Client: My target is CcmA, a bacterial protein involved in determining cell shape. Where does the minibinder sit on it?

Target sequence: MTVRNQKKYRTDIVNTVIGEDSTVKGVLHSQRSIRIEGSFEGEVNSQGEVYIGQKSKVKATLIAKHVVVGGEVIGNIEAIKSLHILKTGRVYGDIAGDELKIDEGGVYKGKVNMDIISAKNAYEGSFQLAKK

Starting binder: DKYKKYNYRMIVFVEKLSKEEKEKLAKEAKEFAEKYGIILIEIIYGLELYFKDENLNKLLRFLKKYFDHGAEVELKRIN

Predicted structure:
């Protein structure tokens, strides 16, 4: 058996890091997880997790399986499986996905869509609603 | 403090909803709040809710149709 289990239903390998003192504008597309510790403006699309660090300021559309927010995000988030807003996290904009979790101190403001259809367009072709 | 046993404070802003939608939301939200032990307060801008973590995603799913019609929330974890 070929061992490819790290890619079957989790893409937890980080292949892109935007450092704390960096500013990036544009479109970032990754087959794997992305960590943003600096500033970003534009669009981020990951097949795995997008992590937004505590000191990060992001003005973007984020599309991922999991999104973890420790900093500030202004824009829309399509977190197919889960959005987790940490103690220091601030999210302003529209969110979509299957589950929202907020740690004590975290803040969200905007519109929420718990229908995963939009998020599925960014996902690897799995149709989660049909599994129920 | 009477809010200490709740994890979330939510404000539902209803300004963009029609009068009919506001009335329907208020009625349905009251029923939802009674069913799940949620504190619901009617305020000038809409509804203020206090609820436990286990009810967050159910409440968001209930509110989806109103978000589609222009309602918004502010959601803060307070405990």
């Amino acid at each position: 058996m070929t061992v490819r289990n790290q890619k079957k239903y989790r893409t937890d390998i980080v292949n892109t890091v935007i450092g704390e003192d960096s500013t990036v504008k544009g479109v970032l597309h990754s087959q794997r997880s992305i960590r943003i510790e600096g500033s970003f403006e534009g669009e981020v699309n990951s097949q795995g997790e997008v992590y937004i660090g505590q000191k990060s300021k992001v003005k973007a559309t984020l599309i991922a399986k999991h999104v973890v927010v420790g900093g500030e995000v202004i824009g829309n988030i399509e977190a197919i499986k889960s959005l987790h807003i940490l103690k220091t996290g601030r999210v302003y904009g529209d969110i979509a996905g299957d589950e929202l979790k907020i740690d004590e101190g975290g803040v969200y403001k905007g519109k929420v869509n718990m229908d995963i259809i939009s998020a599925k367009n960014a996902y690897e072709g799995s149709f989660q609603l049909a599994k129920k | 403090d009477k809010y200490k046993k709740y994890n979330y404070r939510m404000i539902v802003f209803v300004e963009k909803l029609s009068k009919e939608e506001k009335e329907k939301l208020a009625k349905e939200a009251k029923e939802f709040a009674e069913k799940y032990g949620i504190i619901l307060i009617e305020i000038i801008y809409g509804l203020e809710l206090y609820f436990k973590d286990e009810n967050l995603n159910k409440l968001l799913r209930f509110l989806k149709k109103y978000f589609d019609h222009g309602a918004e929330v502010e959601l803060k974890r307070i405990n």

Consultant: It lies along an exposed strand near the target's C-terminus, pairing with it through its own fourth strand, while its first strand and second helix add side-chain contacts. The structures are predictions, and every change in binding is a model's assessment of them rather than a measurement.

Client: What does Lys64Met do in the binder's second helix?

Consultant: It is predicted to be neutral. Lysine rests against target Asp115, and methionine also reaches Asn113 and Met114, while binder Asn57 settles against Met114. The wider contact brings no clear gain, so the starting design remains the running best.

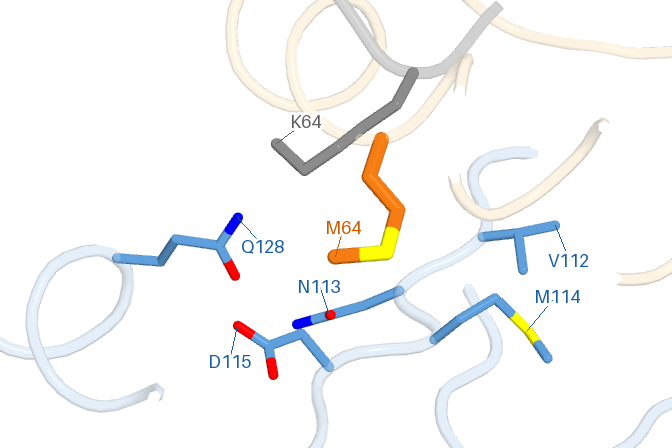
Lys64Met, with the old side chain gray, the new one orange, and target residues including Asn113, Met114 and Asp115 blue. Throughout, dashed lines are the polar contacts of just the one model drawn; the text goes by what most predictions agree on, which may be fewer bonds.

Client: And Val73Gln, in the fourth strand?

Consultant: This is predicted to impair binding severely. Valine lies against target Tyr108 and shares a backbone hydrogen bond with Gly110. The variant cannot be placed reliably, so its contacts are unknown, but a polar amide may be poorly suited to this nonpolar spot.

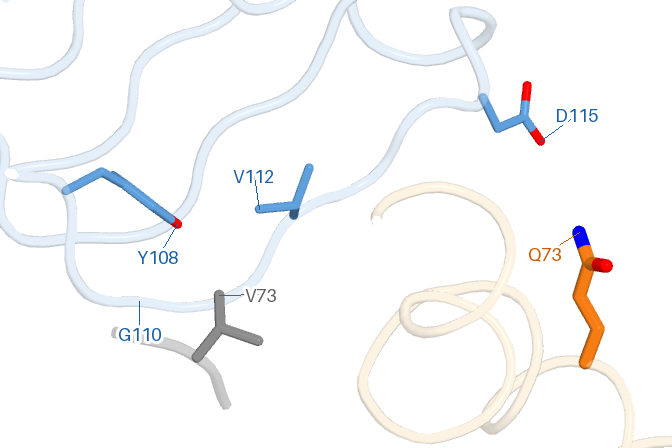
Val73Gln overlaid on the earlier design's pose, near target Tyr108, Gly110 and Val112.

Client: What about Lys76Thr, further along that strand?

Consultant: The variant is expected to be a weaker binder. Lysine lies against target Val107, whereas the shorter threonine only grazes it and Gly106. Binder Leu60 also loses contact with target Met114, and binder Phe67 with target Lys111.

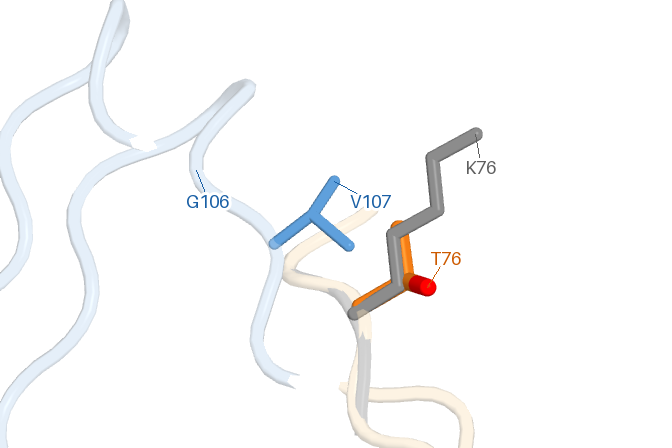
Lys76Thr near target Gly106 and Val107, with the old binder overlaid on the new pose.

Client: How does Lys76Ile compare with the running best?

Consultant: Predicted binding is about the same, and the replacement is not kept. Isoleucine preserves the contact with target Val107, suggesting that nonpolar reach matters more here than lysine's charge.

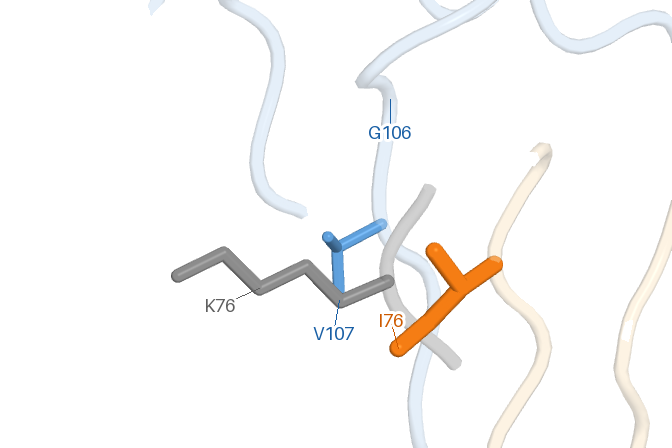
Lys76Ile beside target Gly106 and Val107.

Client: What happens with Asn57Met, in the second helix?

Consultant: It is predicted to improve binding, and this design becomes the running best. Asparagine only skims target Asp98, Leu100 and Met114, while methionine nestles against Met114. A longer, nonpolar side chain probably suits that hydrophobic neighbor better.

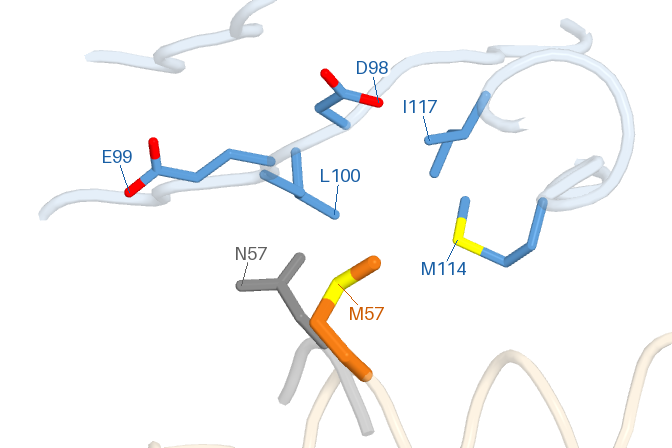
Asn57Met among target Asp98, Leu100 and Met114.

Client: And Leu56Val, next door?

Consultant: That design is predicted to bind more weakly. Leucine reaches target Leu100, but valine makes no lasting contact with the target. It is still hydrophobic, yet apparently too short.

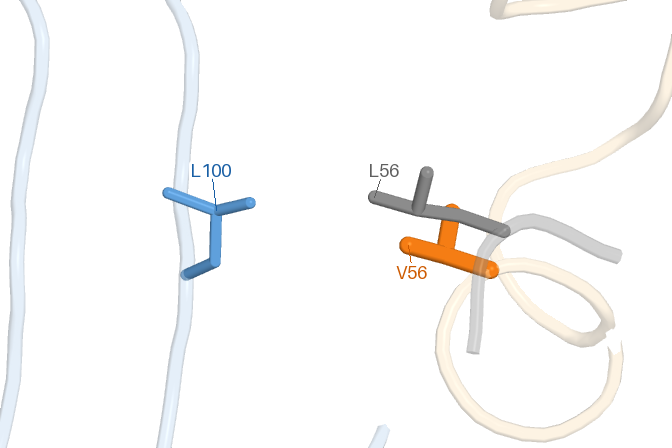
Leu56Val beside target Leu100.

Client: What does Phe67Ile do, in the loop after that helix?

Consultant: It is predicted to be strongly deleterious. Phenylalanine touches target Lys111 and Val112, while isoleucine retains only Lys111. The broad ring probably covers a surface that the smaller, branched side chain cannot.

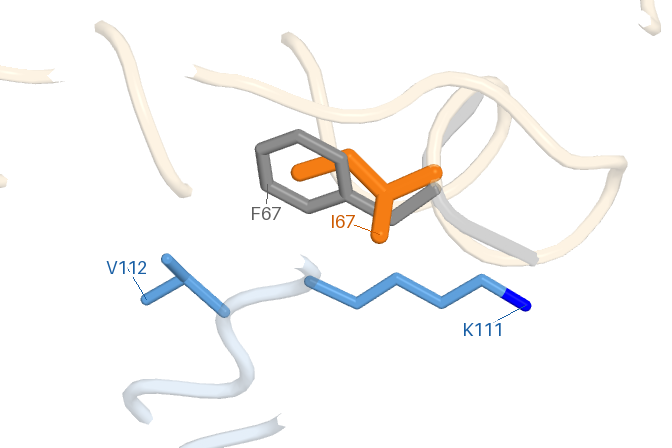
Phe67Ile with target Lys111 and Val112.

Client: How about Tyr8Met, in the first strand?

Consultant: This step is predicted to impair binding. Tyrosine rests on target Ile102, which methionine hardly reaches, and binder Arg77 loses its backbone hydrogen bond to target Gly105. The ring may help steady that end of the strand pairing.

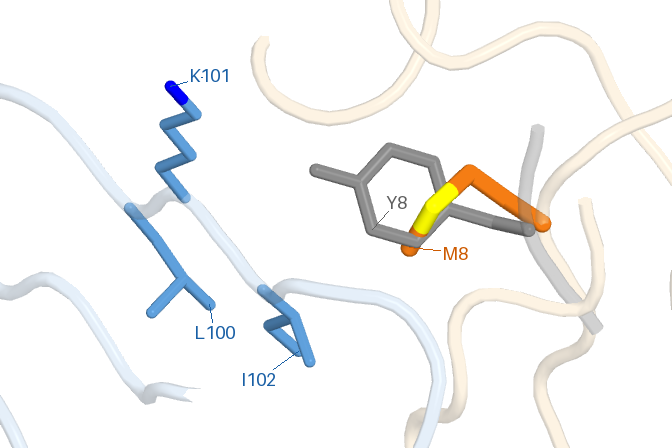
Tyr8Met near target Leu100, Lys101 and Ile102.

Client: What comes of Met57Phe?

Consultant: The replacement is predicted to be neutral, so methionine stays. Phenylalanine keeps the contact with target Met114 and adds Glu99 and Leu100. Covering Met114 may be what counts, and either side chain does that.

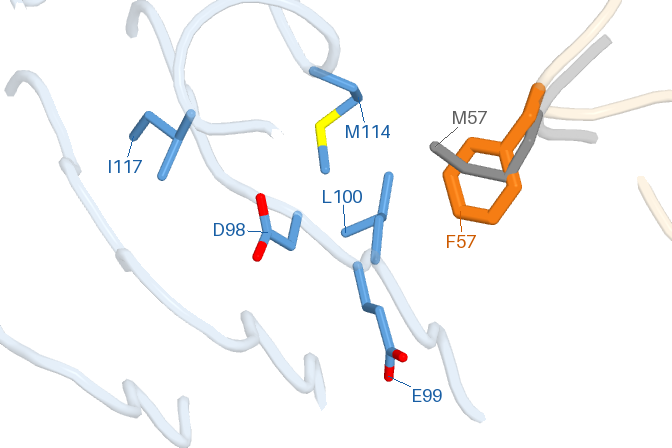
Met57Phe among target Glu99, Leu100 and Met114.

Client: And Lys76Thr, now with Met57 in the binder?

Consultant: Again it is expected to give a weaker binder. Threonine only brushes target Gly106 and Val107. No other contacts are lost this time, which points to the loosened Val107 contact as the likely cause.

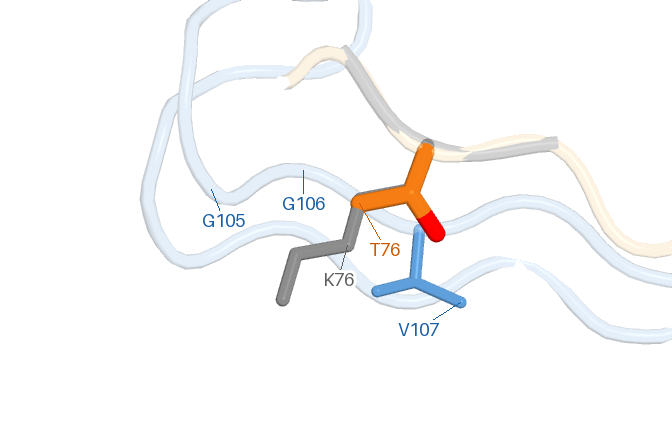
Lys76Thr near target Gly105, Gly106 and Val107.

Client: What does Arg77Gly do, in the fourth strand?

Consultant: This design is predicted to bind much more tightly and becomes the running best. Arginine lies across target Ile102, Asp103 and Glu104, with a backbone hydrogen bond to Gly105. Glycine gives up the side-chain contacts but bonds to the backbones of both Gly105 and Gly106. Binder Tyr8 gains a hydrogen bond to the Ile102 backbone, and binder Ala71 pairs with target Val112.

There are apparent costs: binder Phe13 leaves target Lys109, binder Phe67 leaves target Lys111 and Val112, and binder Lys16 approaches the like-charged Lys111. Removing the side chain plausibly lets the strands pair more fully, outweighing these.

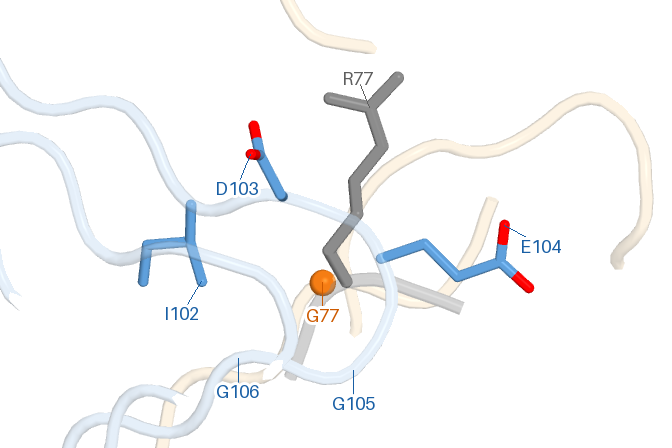
Arg77Gly beside the target stretch from Ile102 to Gly106.

Client: And His69Gly, in the loop before that strand?

Consultant: No real change in binding is predicted, and histidine stays. It only grazes target Lys111, and glycine is similarly marginal near Lys111 and Asn113, so this position seems to contribute little.

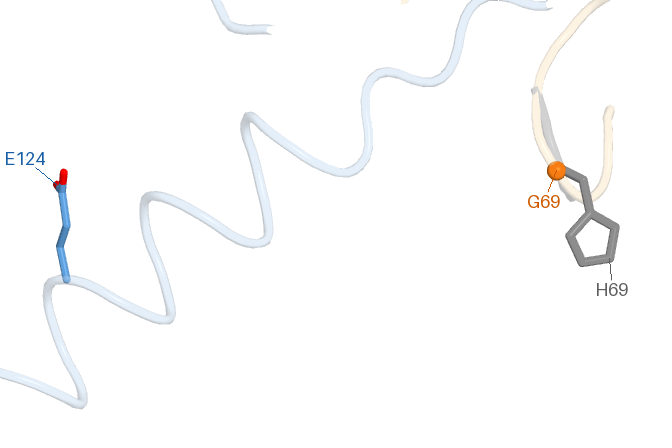
His69Gly shown with target Glu124.

Client: What about Leu75Ile?

Consultant: It is predicted to be neutral and is not carried forward. Both isomers touch target Ile102 and Tyr108 and hydrogen-bond to the Tyr108 backbone. Elsewhere, binder Phe13 and Phe67 regain their contacts and binder Lys16 is no longer close to target Lys111, but binder Ala71 loses its backbone bond. These shifts may offset one another.

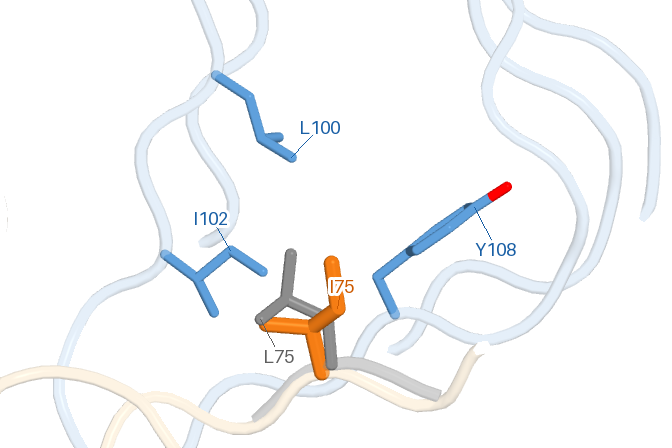
Leu75Ile among target Leu100, Ile102 and Tyr108.

Client: How does Tyr8Gln fare?

Consultant: A far weaker binder is expected. Glutamine keeps the hydrogen bond to the backbone of target Ile102 but loses tyrosine's packing against that residue. Binder Ala71 also loses its bond to target Val112. New contacts from binder Phe67 and Glu72, and relief of the charge pairing at Lys16, do not compensate. Together with Tyr8Met, this suggests that the ring itself matters.

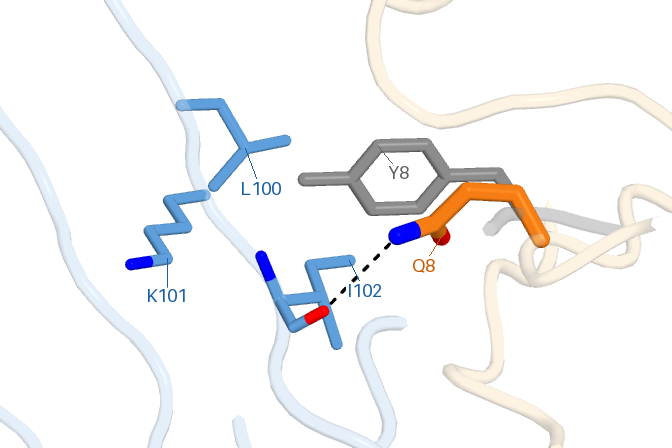
Tyr8Gln near target Leu100, Lys101 and Ile102.

Client: And Lys16Arg, in a binder loop?

Consultant: This step is predicted to be neutral, leaving the running best unchanged. Arginine, like lysine, puts a positive charge near target Lys111, so any repulsion presumably persists.

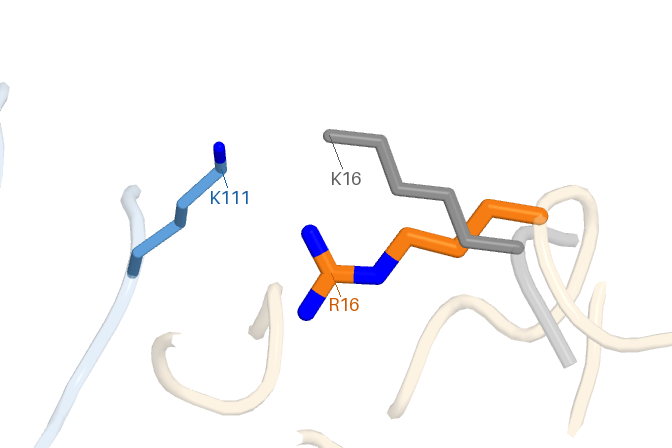
Lys16Arg beside target Lys111.

Client: What does Gly77His do?

Consultant: It is predicted to impair binding greatly. Histidine lies across target Ile102, Asp103 and Glu104 and hydrogen-bonds to the backbones of Ile102 and Glu104, while binder Phe13 and Phe67 recover their contacts. Yet backbone pairing with target Gly106 and Val112 disappears. As with arginine, bulk here seems to compromise the strand pairing.

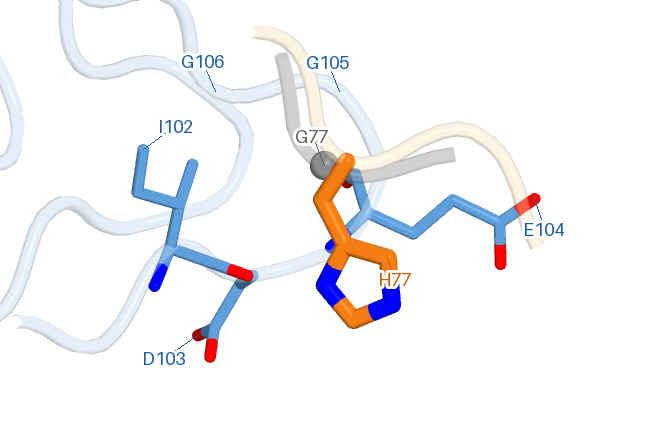
Gly77His beside the target stretch from Ile102 to Gly106.

Client: Which design comes out best overall?

Consultant: The one carrying Asn57Met and Arg77Gly. It is predicted to bind much more tightly than the starting design, with a confidently modelled interface.

Final binder: DKYKKYNYRMIVFVEKLSKEEKEKLAKEAKEFAEKYGIILIEIIYGLELYFKDENLMKLLRFLKKYFDHGAEVELKGIN

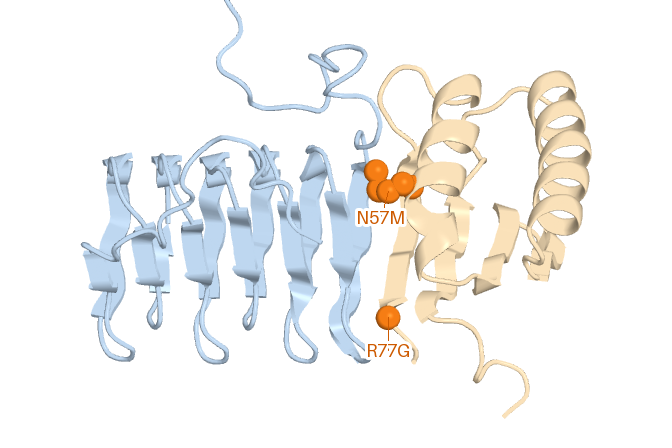
The final complex, with the target pale blue, the binder pale orange, and the replacements Asn57Met and Arg77Gly as orange spheres.

Client: So what does this target want from a binder?

Consultant: The predictions favor extended backbone pairing, from binder Ala71, Val73, Leu75 and Gly77 to target Val112, Gly110, Tyr108, Gly106 and Gly105. At binder position 77, they prefer glycine to bulky arginine or histidine.

Around that pairing, they favor nonpolar side chains with enough reach: tyrosine at 8 against target Ile102, leucine at 56 against Leu100, methionine or phenylalanine at 57 against Met114, and valine at 73 and leucine or isoleucine at 75 against Tyr108. At 76, either isoleucine or lysine's hydrocarbon stem suits target Val107. Phenylalanine is preferred to isoleucine at 67, though that comparison precedes Gly77.

They disfavor shortening 56 or 76, removing the ring at 8, and putting glutamine at 73. Extra side-chain contacts are no predicted bargain when they come at the expense of the strand pairing.